Designing an antibody Fv against a Bradyrhizobium plasmid stabilization protein

The target is a plasmid stabilization protein from Bradyrhizobium: MREVRLSKLAQGDLLAIWRRLAEDNGPAAADQWIDRIERRCQQLVSFPQSGPARPDIAFDARMLVIRRWLVLYRIEGSGVRIMRVIDAAQDLGEIDFSSE

The starting design, numbered sequentially along each chain: VH: QVQLVQSGAEVKKPGASVKVSCKASGYTSSTSLFHWVRQAPGQGLEWMGYIQFSNGNTKYNEKFKGKATMTSDTSASTAYMELSSLRSDDTAVYYCARGPQFFLILFYWGQGTTVTVSS VL: DIVMTQSPSTLSASVGDRVTITCKASQSISKFLAWYQQKPGKAPKLLISDATNLQSGVPSRFSGSGSGTEFTLTISSLQPDDFATYFCQQTADTPPTFGQGTKLEIK

This is the structural model for those sequences.
Amino acid sequence: MREVRLSKLAQGDLLAIWRRLAEDNGPAAADQWIDRIERRCQQLVSFPQSGPARPDIAFDARMLVIRRWLVLYRIEGSGVRIMRVIDAAQDLGEIDFSSE
Amino acid sequence: QVQLVQSGAEVKKPGASVKVSCKASGYTSSTSLFHWVRQAPGQGLEWMGYIQFSNGNTKYNEKFKGKATMTSDTSASTAYMELSSLRSDDTAVYYCARGPQFFLILFYWGQGTTVTVSS
Amino acid sequence: DIVMTQSPSTLSASVGDRVTITCKASQSISKFLAWYQQKPGKAPKLLISDATNLQSGVPSRFSGSGSGTEFTLTISSLQPDDFATYFCQQTADTPPTFGQGTKLEIK
């Protein structure tokens, strides 16, 4: 079965995004934006190469842009693994690309 | 505001089945998960599984495979859980709860449905 | 399954007391731990996500700490509204297991 998997870092990234959106715009808006991010990530199962390659980050890294968020992922078997979800407005320092 | 409203209390005989409903209102996410959680009288909370609203995909706690069947009706914004072959130790409050697809956090809870199984 | 062990199972305290509830995981769950409050006859209510983050509307006297395998919920000055049962839950992996609960009673 094809699927979207998240690293533990990506889980934490998404939760932080949800919390910030809920504080700024209320929980309804936070739910809607997380839903949009999740749906865009699900489309990668069908079109895993739709995000351009980013070998400057890691050999097998790809990136999908969703409004102000950068979804870093890699293709794994028949599915994808989301490695990070980064707010583009923040300092992008060193990116941890751990699969755990 | 997100609200989860569950069907009313049920009293059943051993061997019967019961179907509990959970209707979402307010803003709803197409990818969110409807979780089911059991609480036997005087006991703690047990996660039973979830159903993803948008596609019907399920994940069951192994303990409840074969006992619980989770379904959804997207047009009615309603999740269902059916319990089969009821026994007296299935007597509990059954909660539905919601959270986004990628989180296992239970942000929103229904009021609970009491199922009593007695002969 | 990840086993969550909560202690104590019952805690008696007076209004104004500082109380601490402990939750231990059978393996590392990083920061992926939630705390819930449940009053008799009511559904649980989310208090804290990812170990330390208070939900909107939760009083600031509640705080969470910990990572890895050991976590605490602290109420800095107990109020009458805080007498309830508290549950931790690991949110890292399925099944997202709960602790057995801590009943906080008035002394």
């Amino acid at each position: 079965m094809r699927e979207v998997r998240l690293s533990k870092l990506a889980q934490g990234d998404l939760l932080a995004i949800w919390r910030r959106l809920a504080e700024d715009n209320g929980p309804a808006a936070a739910d809607q934006w997380i839903d949009r991010i999740e749906r865009r990530c699900q489309q990668l199962v069908s079109f895993p190469q739709s995000g351009p390659a980013r070998p400057d980050i890691a050999f097998d890294a790809r990136m999908l842009v969703i409004r102000r968020w950068l979804v870093l992922y890699r293709i794994e078997g028949s599915g994808v693994r989301i490695m990070r979800v980064i707010d583009a407005a923040q300092d992008l320092g060193e990116i941890d690309f751990s699969s755990e | 505001q997100v609200q989860l409203v569950q069907s009313g209390a049920e009293v059943k005989k051993p061997g019967a089945s019961v179907k509990v409903s959970c209707k979402a209102s307010g803003y709803t996410s197409s990818t969110s998960l409807f979780h089911w959680v059991r609480q036997a009288p005087g006991q703690g909370l047990e996660w039973m599984g979830y159903i993803q609203f948008s596609n019907g995909n399920t994940k069951y706690n192994e303990k409840f495979k074969g006992k619980a069947t989770m379904t959804s009706d997207t047009s009615a914004s309603t999740a269902y859980m059916e319990l089969s072959s009821l026994r007296s130790d299935d007597t509990a409050v059954y909660y539905c709860a919601r959270g986004p697809q990628f989180f296992l956090i239970l942000f929103y809870w229904g009021q609970g449905t009491t199922v009593t199984v007695s002969s | 399954d990840i086993v969550m062990t909560q202690s104590p199972s019952t805690l008696s305290a007076s209004v104004g007391d500082r109380v601490t509830i402990t939750c231990k995981a059978s393996q590392s769950i990083s920061k992926f731990l939630a705390w819930y409050q449940q009053k008799p006859g009511k559904a649980p209510k989310l208090l804290i996500s990812d170990a330390t983050n208070l939900q909107s509307g939760v009083p600031s006297r509640f705080s969470g700490s910990g990572s890895g395998t050991e976590f605490t919920l602290t109420i800095s000055s107990l109020q009458p509204d805080d007498f309830a049962t508290y549950f931790c839950q690991q949110t890292a992996d399925t099944p997202p297991t709960f602790g057995q609960g801590t009943k906080l009673e008035i002394k």

All structures and binding effects here are computed predictions, not experimental measurements.

1. Swap in VH S30T, F102Y and F107Y with VL D93G, and predicted binding ends up far weaker. The variant cannot be placed reliably, so only the old contacts offer clues. VH F102 sits against target V4, L6, L14, E38 and C41, a largely nonpolar pocket where an added hydroxyl may be costly to bury, though the other mutations could also be responsible. The start remains the working design.

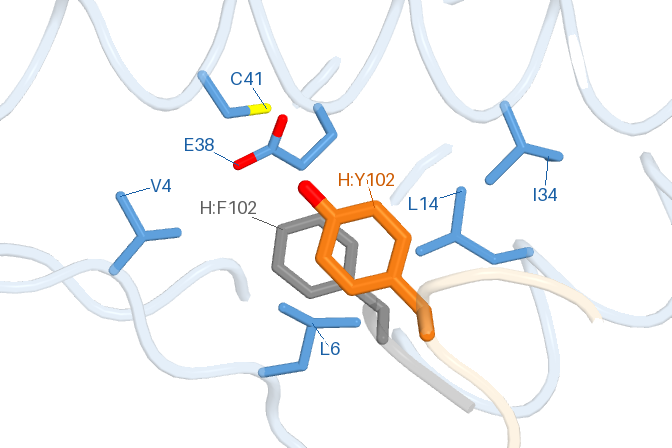
VH F102Y is shown with target V4, L6, L14, E38 and C41, with the old side chain gray, the new one orange and target residues blue. The close-ups each come from a single predicted structure, whose polar contacts are dashed; some don't hold up in repeat predictions, and the text doesn't count them.

2. VL F32L with D50Y likely makes a tighter binder, according to the prediction. VL L32 keeps target K8 and Q11 but gives up G12. VL Y50 takes over target G12 and retains L15, sacrificing the aspartate's salt bridge to R19. Glycine leaves a helix surface open, so a flat ring plausibly fits well there. Although VH F103 loses target W18, both mutations join the working design.

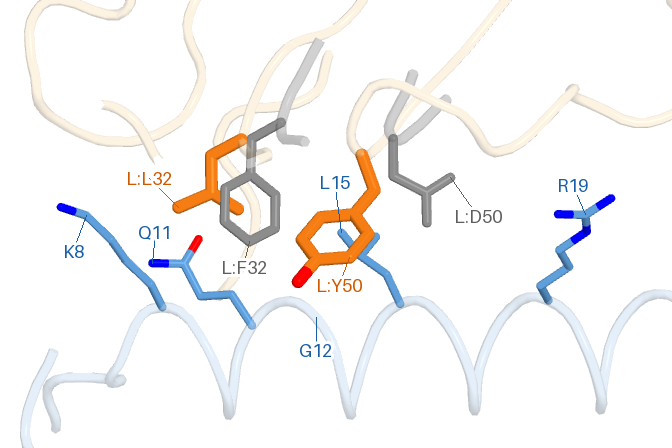
VL F32L and D50Y are shown with target K8, Q11, G12, L15 and R19.

3. Once VH Q52N and F103L and VL L32F and N53K are made, the binder is expected to grip more loosely than the working design. VH 52 stays off the target, VH L103 adds target Q11, and VL F32 regains target G12. However, VL 53 loses its hydrogen bond to target R19, as does VH T31 to target E38. Touching more residues need not mean fitting better, and the set is dropped.

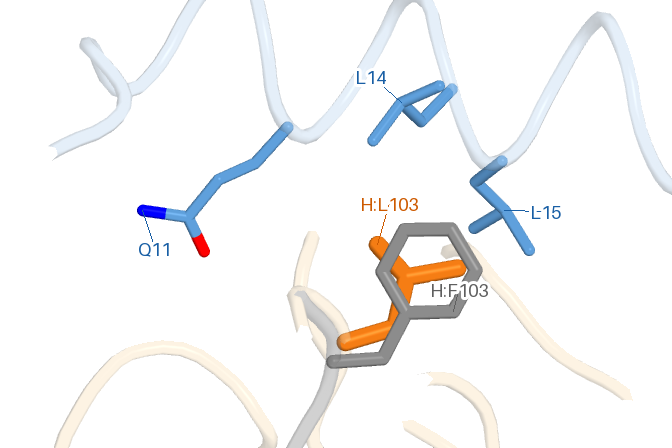
VH F103L is shown with target Q11, L14 and L15.

4. In the variant with VH F103I and Y108L and VL L32Q, modelled binding is far weaker than in the working design. No dependable structure emerges. Leucine cannot reproduce the hydrogen bond from the VH Y108 side chain to target D31, and isoleucine, branched near its backbone, may sit poorly on target L14 and L15. Both explanations are conjecture, and nothing is kept.

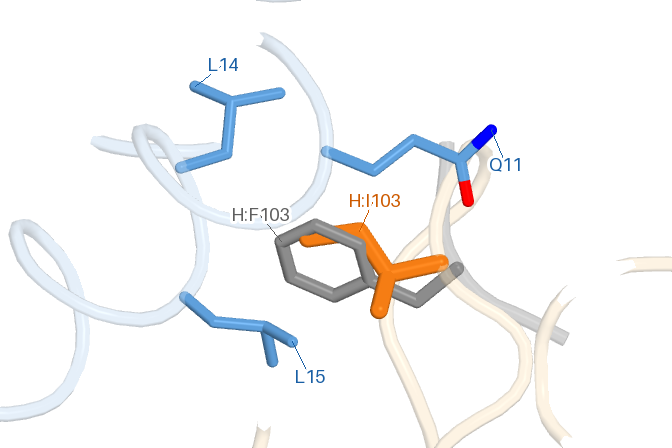
VH F103I is shown with target Q11, L14 and L15.

5. Consider VH Q101E and F103L with VL L32F and Y50D. Together they greatly hurt predicted binding. VH E101 brings a negative charge close to target E38, which probably repels it. VH L103 loses target L14, VL D50 only grazes target L15, and the whole binder shifts. The blame cannot be divided, and the working design stands.

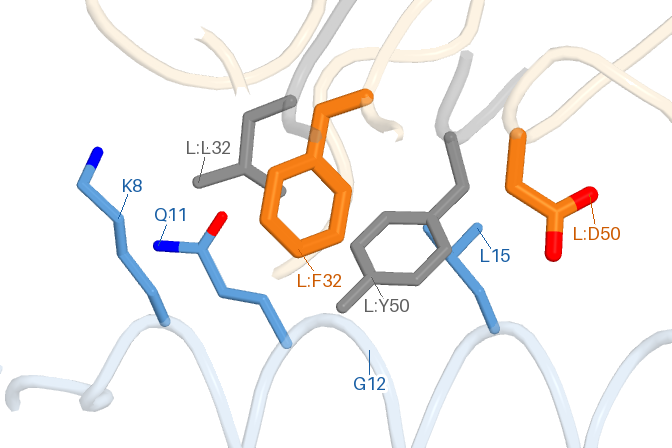
VL L32F and Y50D are shown with target K8, Q11, G12 and L15.

6. Swap in VH Q101N and L106F with VL S30T, and the binder ends up stronger in the prediction. The shorter VH N101 still rests on target E38, but trades hydrogen bonds with E38 and Q42 for a backbone bond to D35. Its neighbours VH P100 and F102 gain target D31 and I34 respectively, suggesting a better-seated loop, although VH S29 and T31 lose hydrogen bonds. VH F106 makes no lasting contact, and VL T30 keeps target K8. All three carry forward.

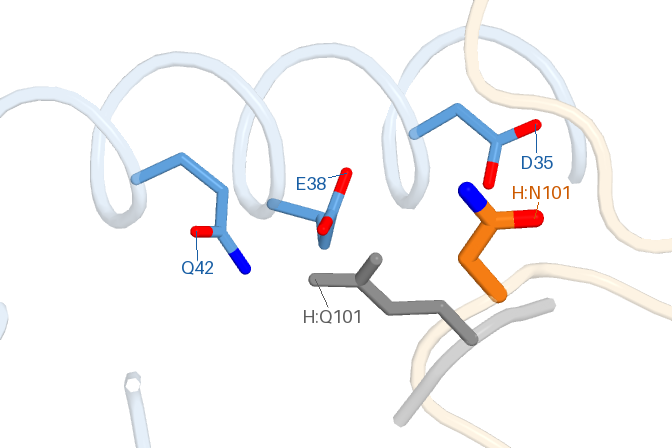
VH Q101N is shown with target D35, E38 and Q42.

7. Combining VH S32A and F103L with VL N53K and A92S is predicted to make a tighter binder. The contacts do not fully explain why. VH L103 keeps only target L15, giving up L14, W18 and I34, while VH P100 gains target W18 and VH F102 gains target V4. The hydrogen bond to target R19 passes from VL 53 to the VL L54 backbone. VL S92 preserves a backbone bond to target Q11, and VH A32 stays off the target. All four are adopted, including two that failed in different company in round 3.

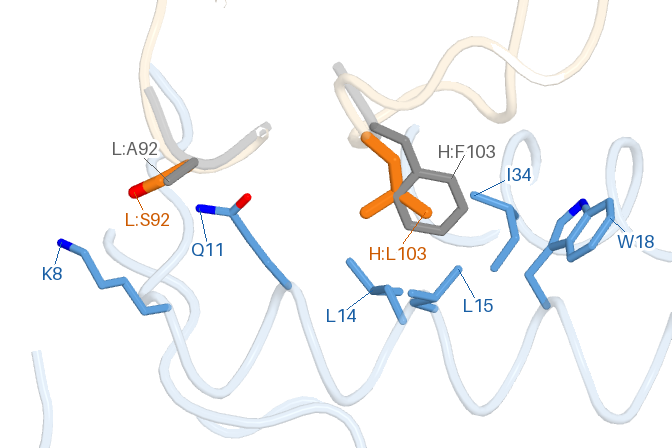
VH F103L and VL A92S are shown with target K8, Q11, L14, L15, W18 and I34.

8. Once VH S29N and VL I29T and Y50N are made, the computed grip is far looser than the working design's. VH N29 still hydrogen-bonds to target D35, and VL 29 loses only a marginal touch on target K8. The likelier cost is VL N50, which keeps target L15 but no longer covers G12. The set is discarded.

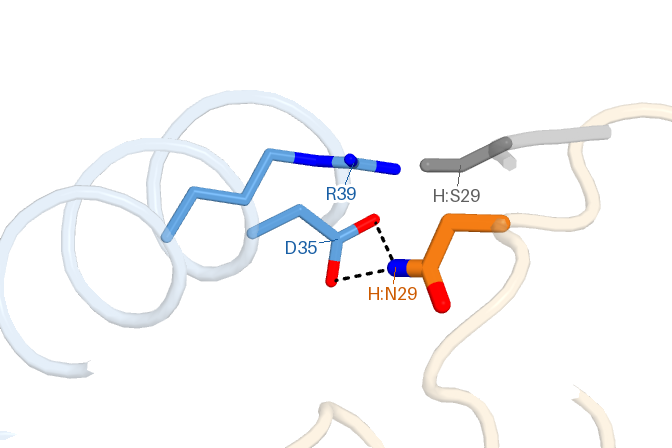
VH S29N is shown with target D35 and R39.

9. In the variant with VH F106L and VL L32F and Y50D, predicted binding is far weaker. VH 106 has no lasting contact either way. Neither mutated VL residue now covers target G12, and VL T30 and S92 lose their holds on target K8 and Q11. New hydrogen bonds elsewhere apparently cannot compensate, so these reversions are rejected.

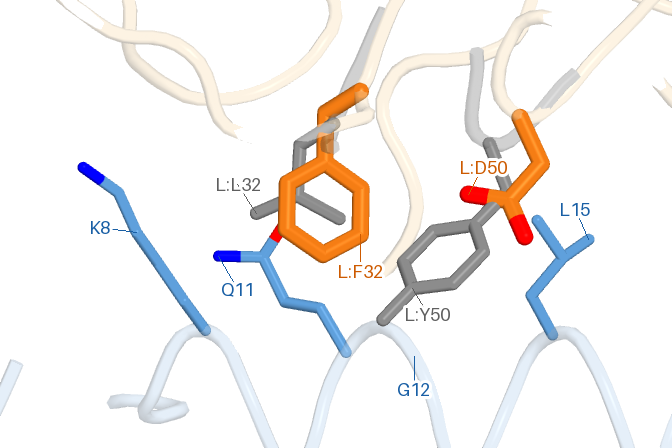
VL L32F and Y50D are shown with target K8, Q11, G12 and L15.

10. Take VH S30E with N101E. The pair leaves predicted binding about the same. VH E30 forms a salt bridge with target R39, which serine only brushed. VH E101 hydrogen-bonds to target Q42 but sits near the like-charged E38. Attraction and repulsion may cancel, or both may be small, and the working design stays unchanged.

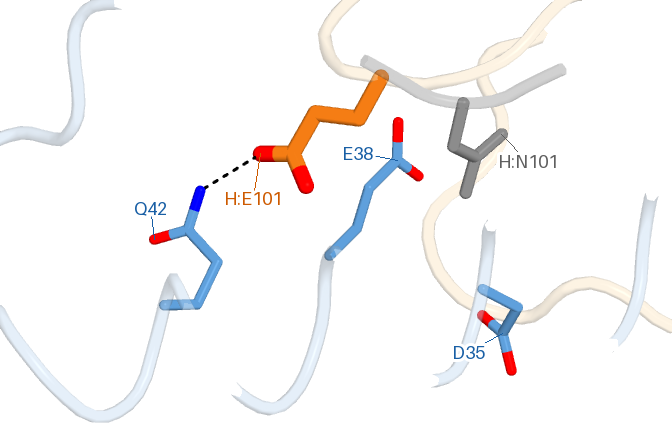
VH N101E is shown with target D35, E38 and Q42.

11. Swap in VH T28I and VL Y50D, and the modelled binder ends up weaker. VH 28 makes no stable contact before or after, making this the cleanest look at VL 50. Aspartate keeps target L15, loses G12 and does not recover its original salt bridge to R19. This supports the value of the tyrosine, and neither mutation is kept.

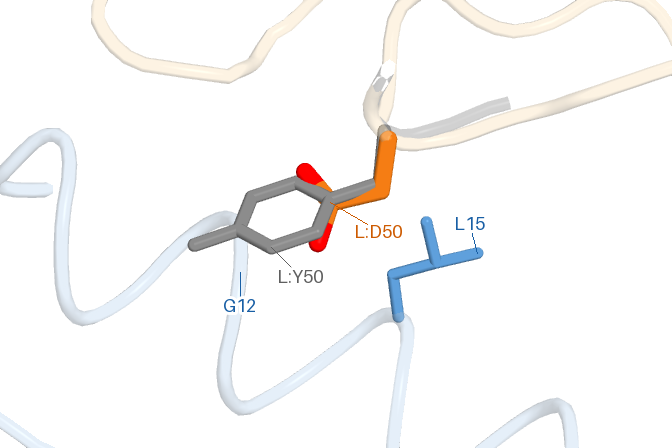
VL Y50D is shown with target G12 and L15.

12. VH Y27T, P100I and F102W with VL S92L are expected to make a looser binder. VH T27 touches only target A28, whereas tyrosine reached D31, Q32 and D35. VH W102 stays in the pocket and hydrogen-bonds to target E38 but loses I37. VH I100 keeps proline's partners, and VL L92 adds target K8. The changes at VH 27 and 102 are plausible causes, and all four are dropped.

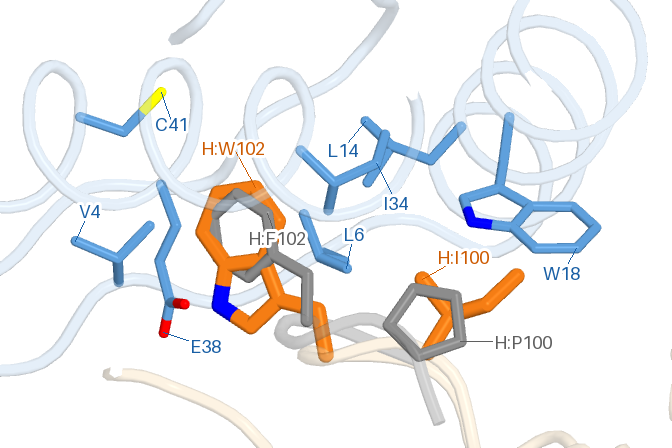
VH F102W and P100I are shown with target V4, L6, L14, W18, I34, E38 and C41.

13. Once VH S30E and VL L32F are made, the binder is predicted to grip far more loosely. This time VH E30 finds no salt bridge. VL F32 reaches target G12 while VL Y50 loses it, suggesting that the rings compete for one surface. VH F102 also loses target C41, and new bonds from VL S92 and D93 to target K8 do not rescue the pair, which is set aside.

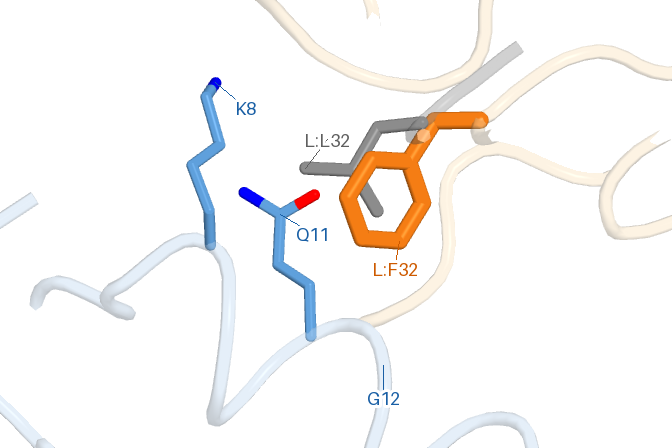
VL L32F is shown with target K8, Q11 and G12.

14. In the variant with VH F102N and VL Y50F, computed binding is far weaker than in the working design. There is no trustworthy structure to inspect. A small polar asparagine probably cannot replace the ring among target V4, L6, L14 and I37, though losing the VL Y50 hydroxyl may contribute. Neither carries forward.

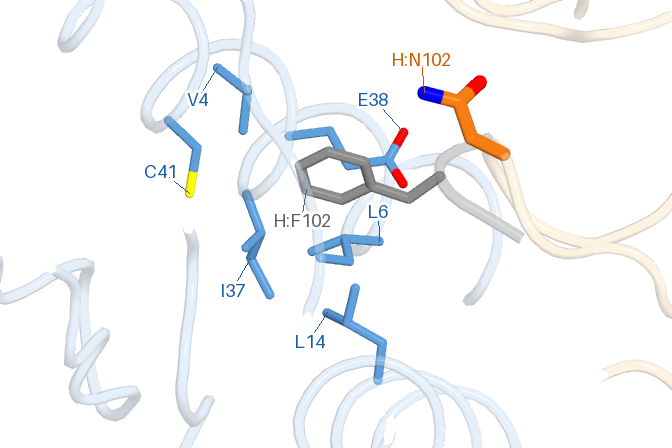
VH F102N is shown with target V4, L6, L14, I37, E38 and C41.

15. Consider VH S30Y and F102G with VL I29F and K53E. They hurt predicted binding. Glycine has no side chain and all but vacates the pocket. That probably outweighs VH Y30 lying against target R39 and VL E53 forming a salt bridge with target R19, gains that may soften the loss. VL 29 still only skims target K8. The working design stands.

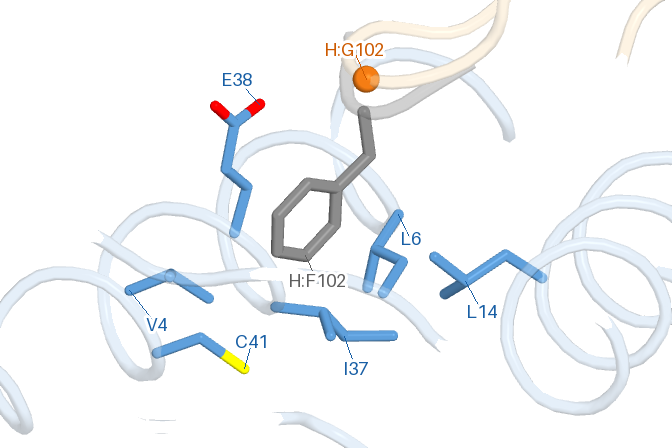
VH F102G is shown with target V4, L6, L14, I37, E38 and C41.

16. Swap in VH N101Q with VL S92A and P95S, and predicted binding ends up weaker. VH Q101 bonds to target E38 and Q42 instead of D35, VH P100 loses target W18, and VL A92 loses the backbone bond to target Q11. VL 95 lies off the interface, but removing proline may loosen its loop. None is adopted.

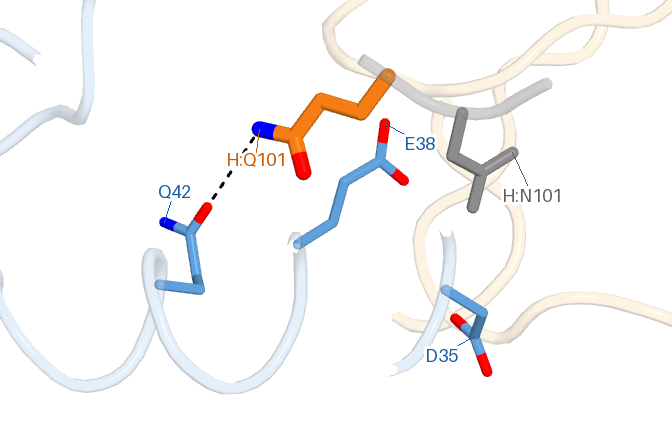
VH N101Q is shown with target D35, E38 and Q42.

The best design overall is the working design from round 7: VH: QVQLVQSGAEVKKPGASVKVSCKASGYTSSTALFHWVRQAPGQGLEWMGYIQFSNGNTKYNEKFKGKATMTSDTSASTAYMELSSLRSDDTAVYYCARGPNFLLIFFYWGQGTTVTVSS VL: DIVMTQSPSTLSASVGDRVTITCKASQSITKLLAWYQQKPGKAPKLLISYATKLQSGVPSRFSGSGSGTEFTLTISSLQPDDFATYFCQQTSDTPPTFGQGTKLEIK

It carries VH S32A, Q101N, F103L and L106F, and VL S30T, F32L, D50Y, N53K and A92S. It is predicted to bind far better than the start, with moderate confidence in the modelled interface.

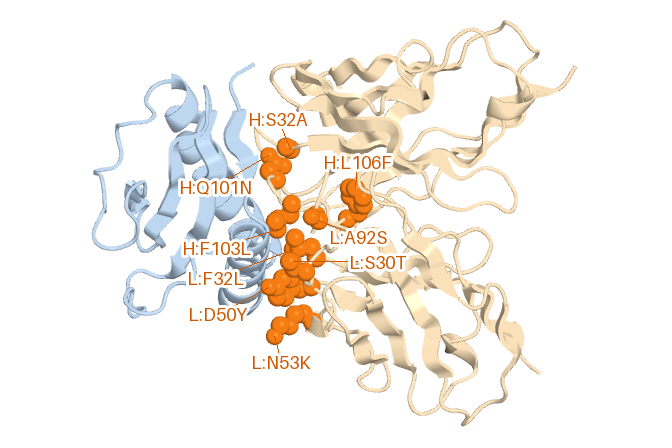
The final complex shows the target in pale blue, the binder in pale orange and side chains that differ from the start as orange spheres.

What does this target want from a binder? Every round combines mutations, so preferences at single positions are inferences. The predictions favor a nonpolar centre, with phenylalanine at VH 102 filling the pocket around target V4, L6, L14, I37 and C41. Variants with tyrosine, tryptophan, asparagine or glycine there all fare worse. Alongside it, VH P100 and F107 cover target W18, and VH L103 and I105 cover target L15.

On VL, the predictions favor tyrosine at 50 over target G12 and L15, paired with leucine at VL 32 against target K8 and Q11. Every round that restores VL F32 or replaces VL Y50 loses ground.

At the rim, they favor neutral hydrogen-bonding side chains: VH Y27, S29 and N101 toward target D35, and VH Y108 toward target D31. Negative charge beside target E38 seems best avoided, as does giving up close packing for a salt bridge, since no variant that gains one improves predicted binding.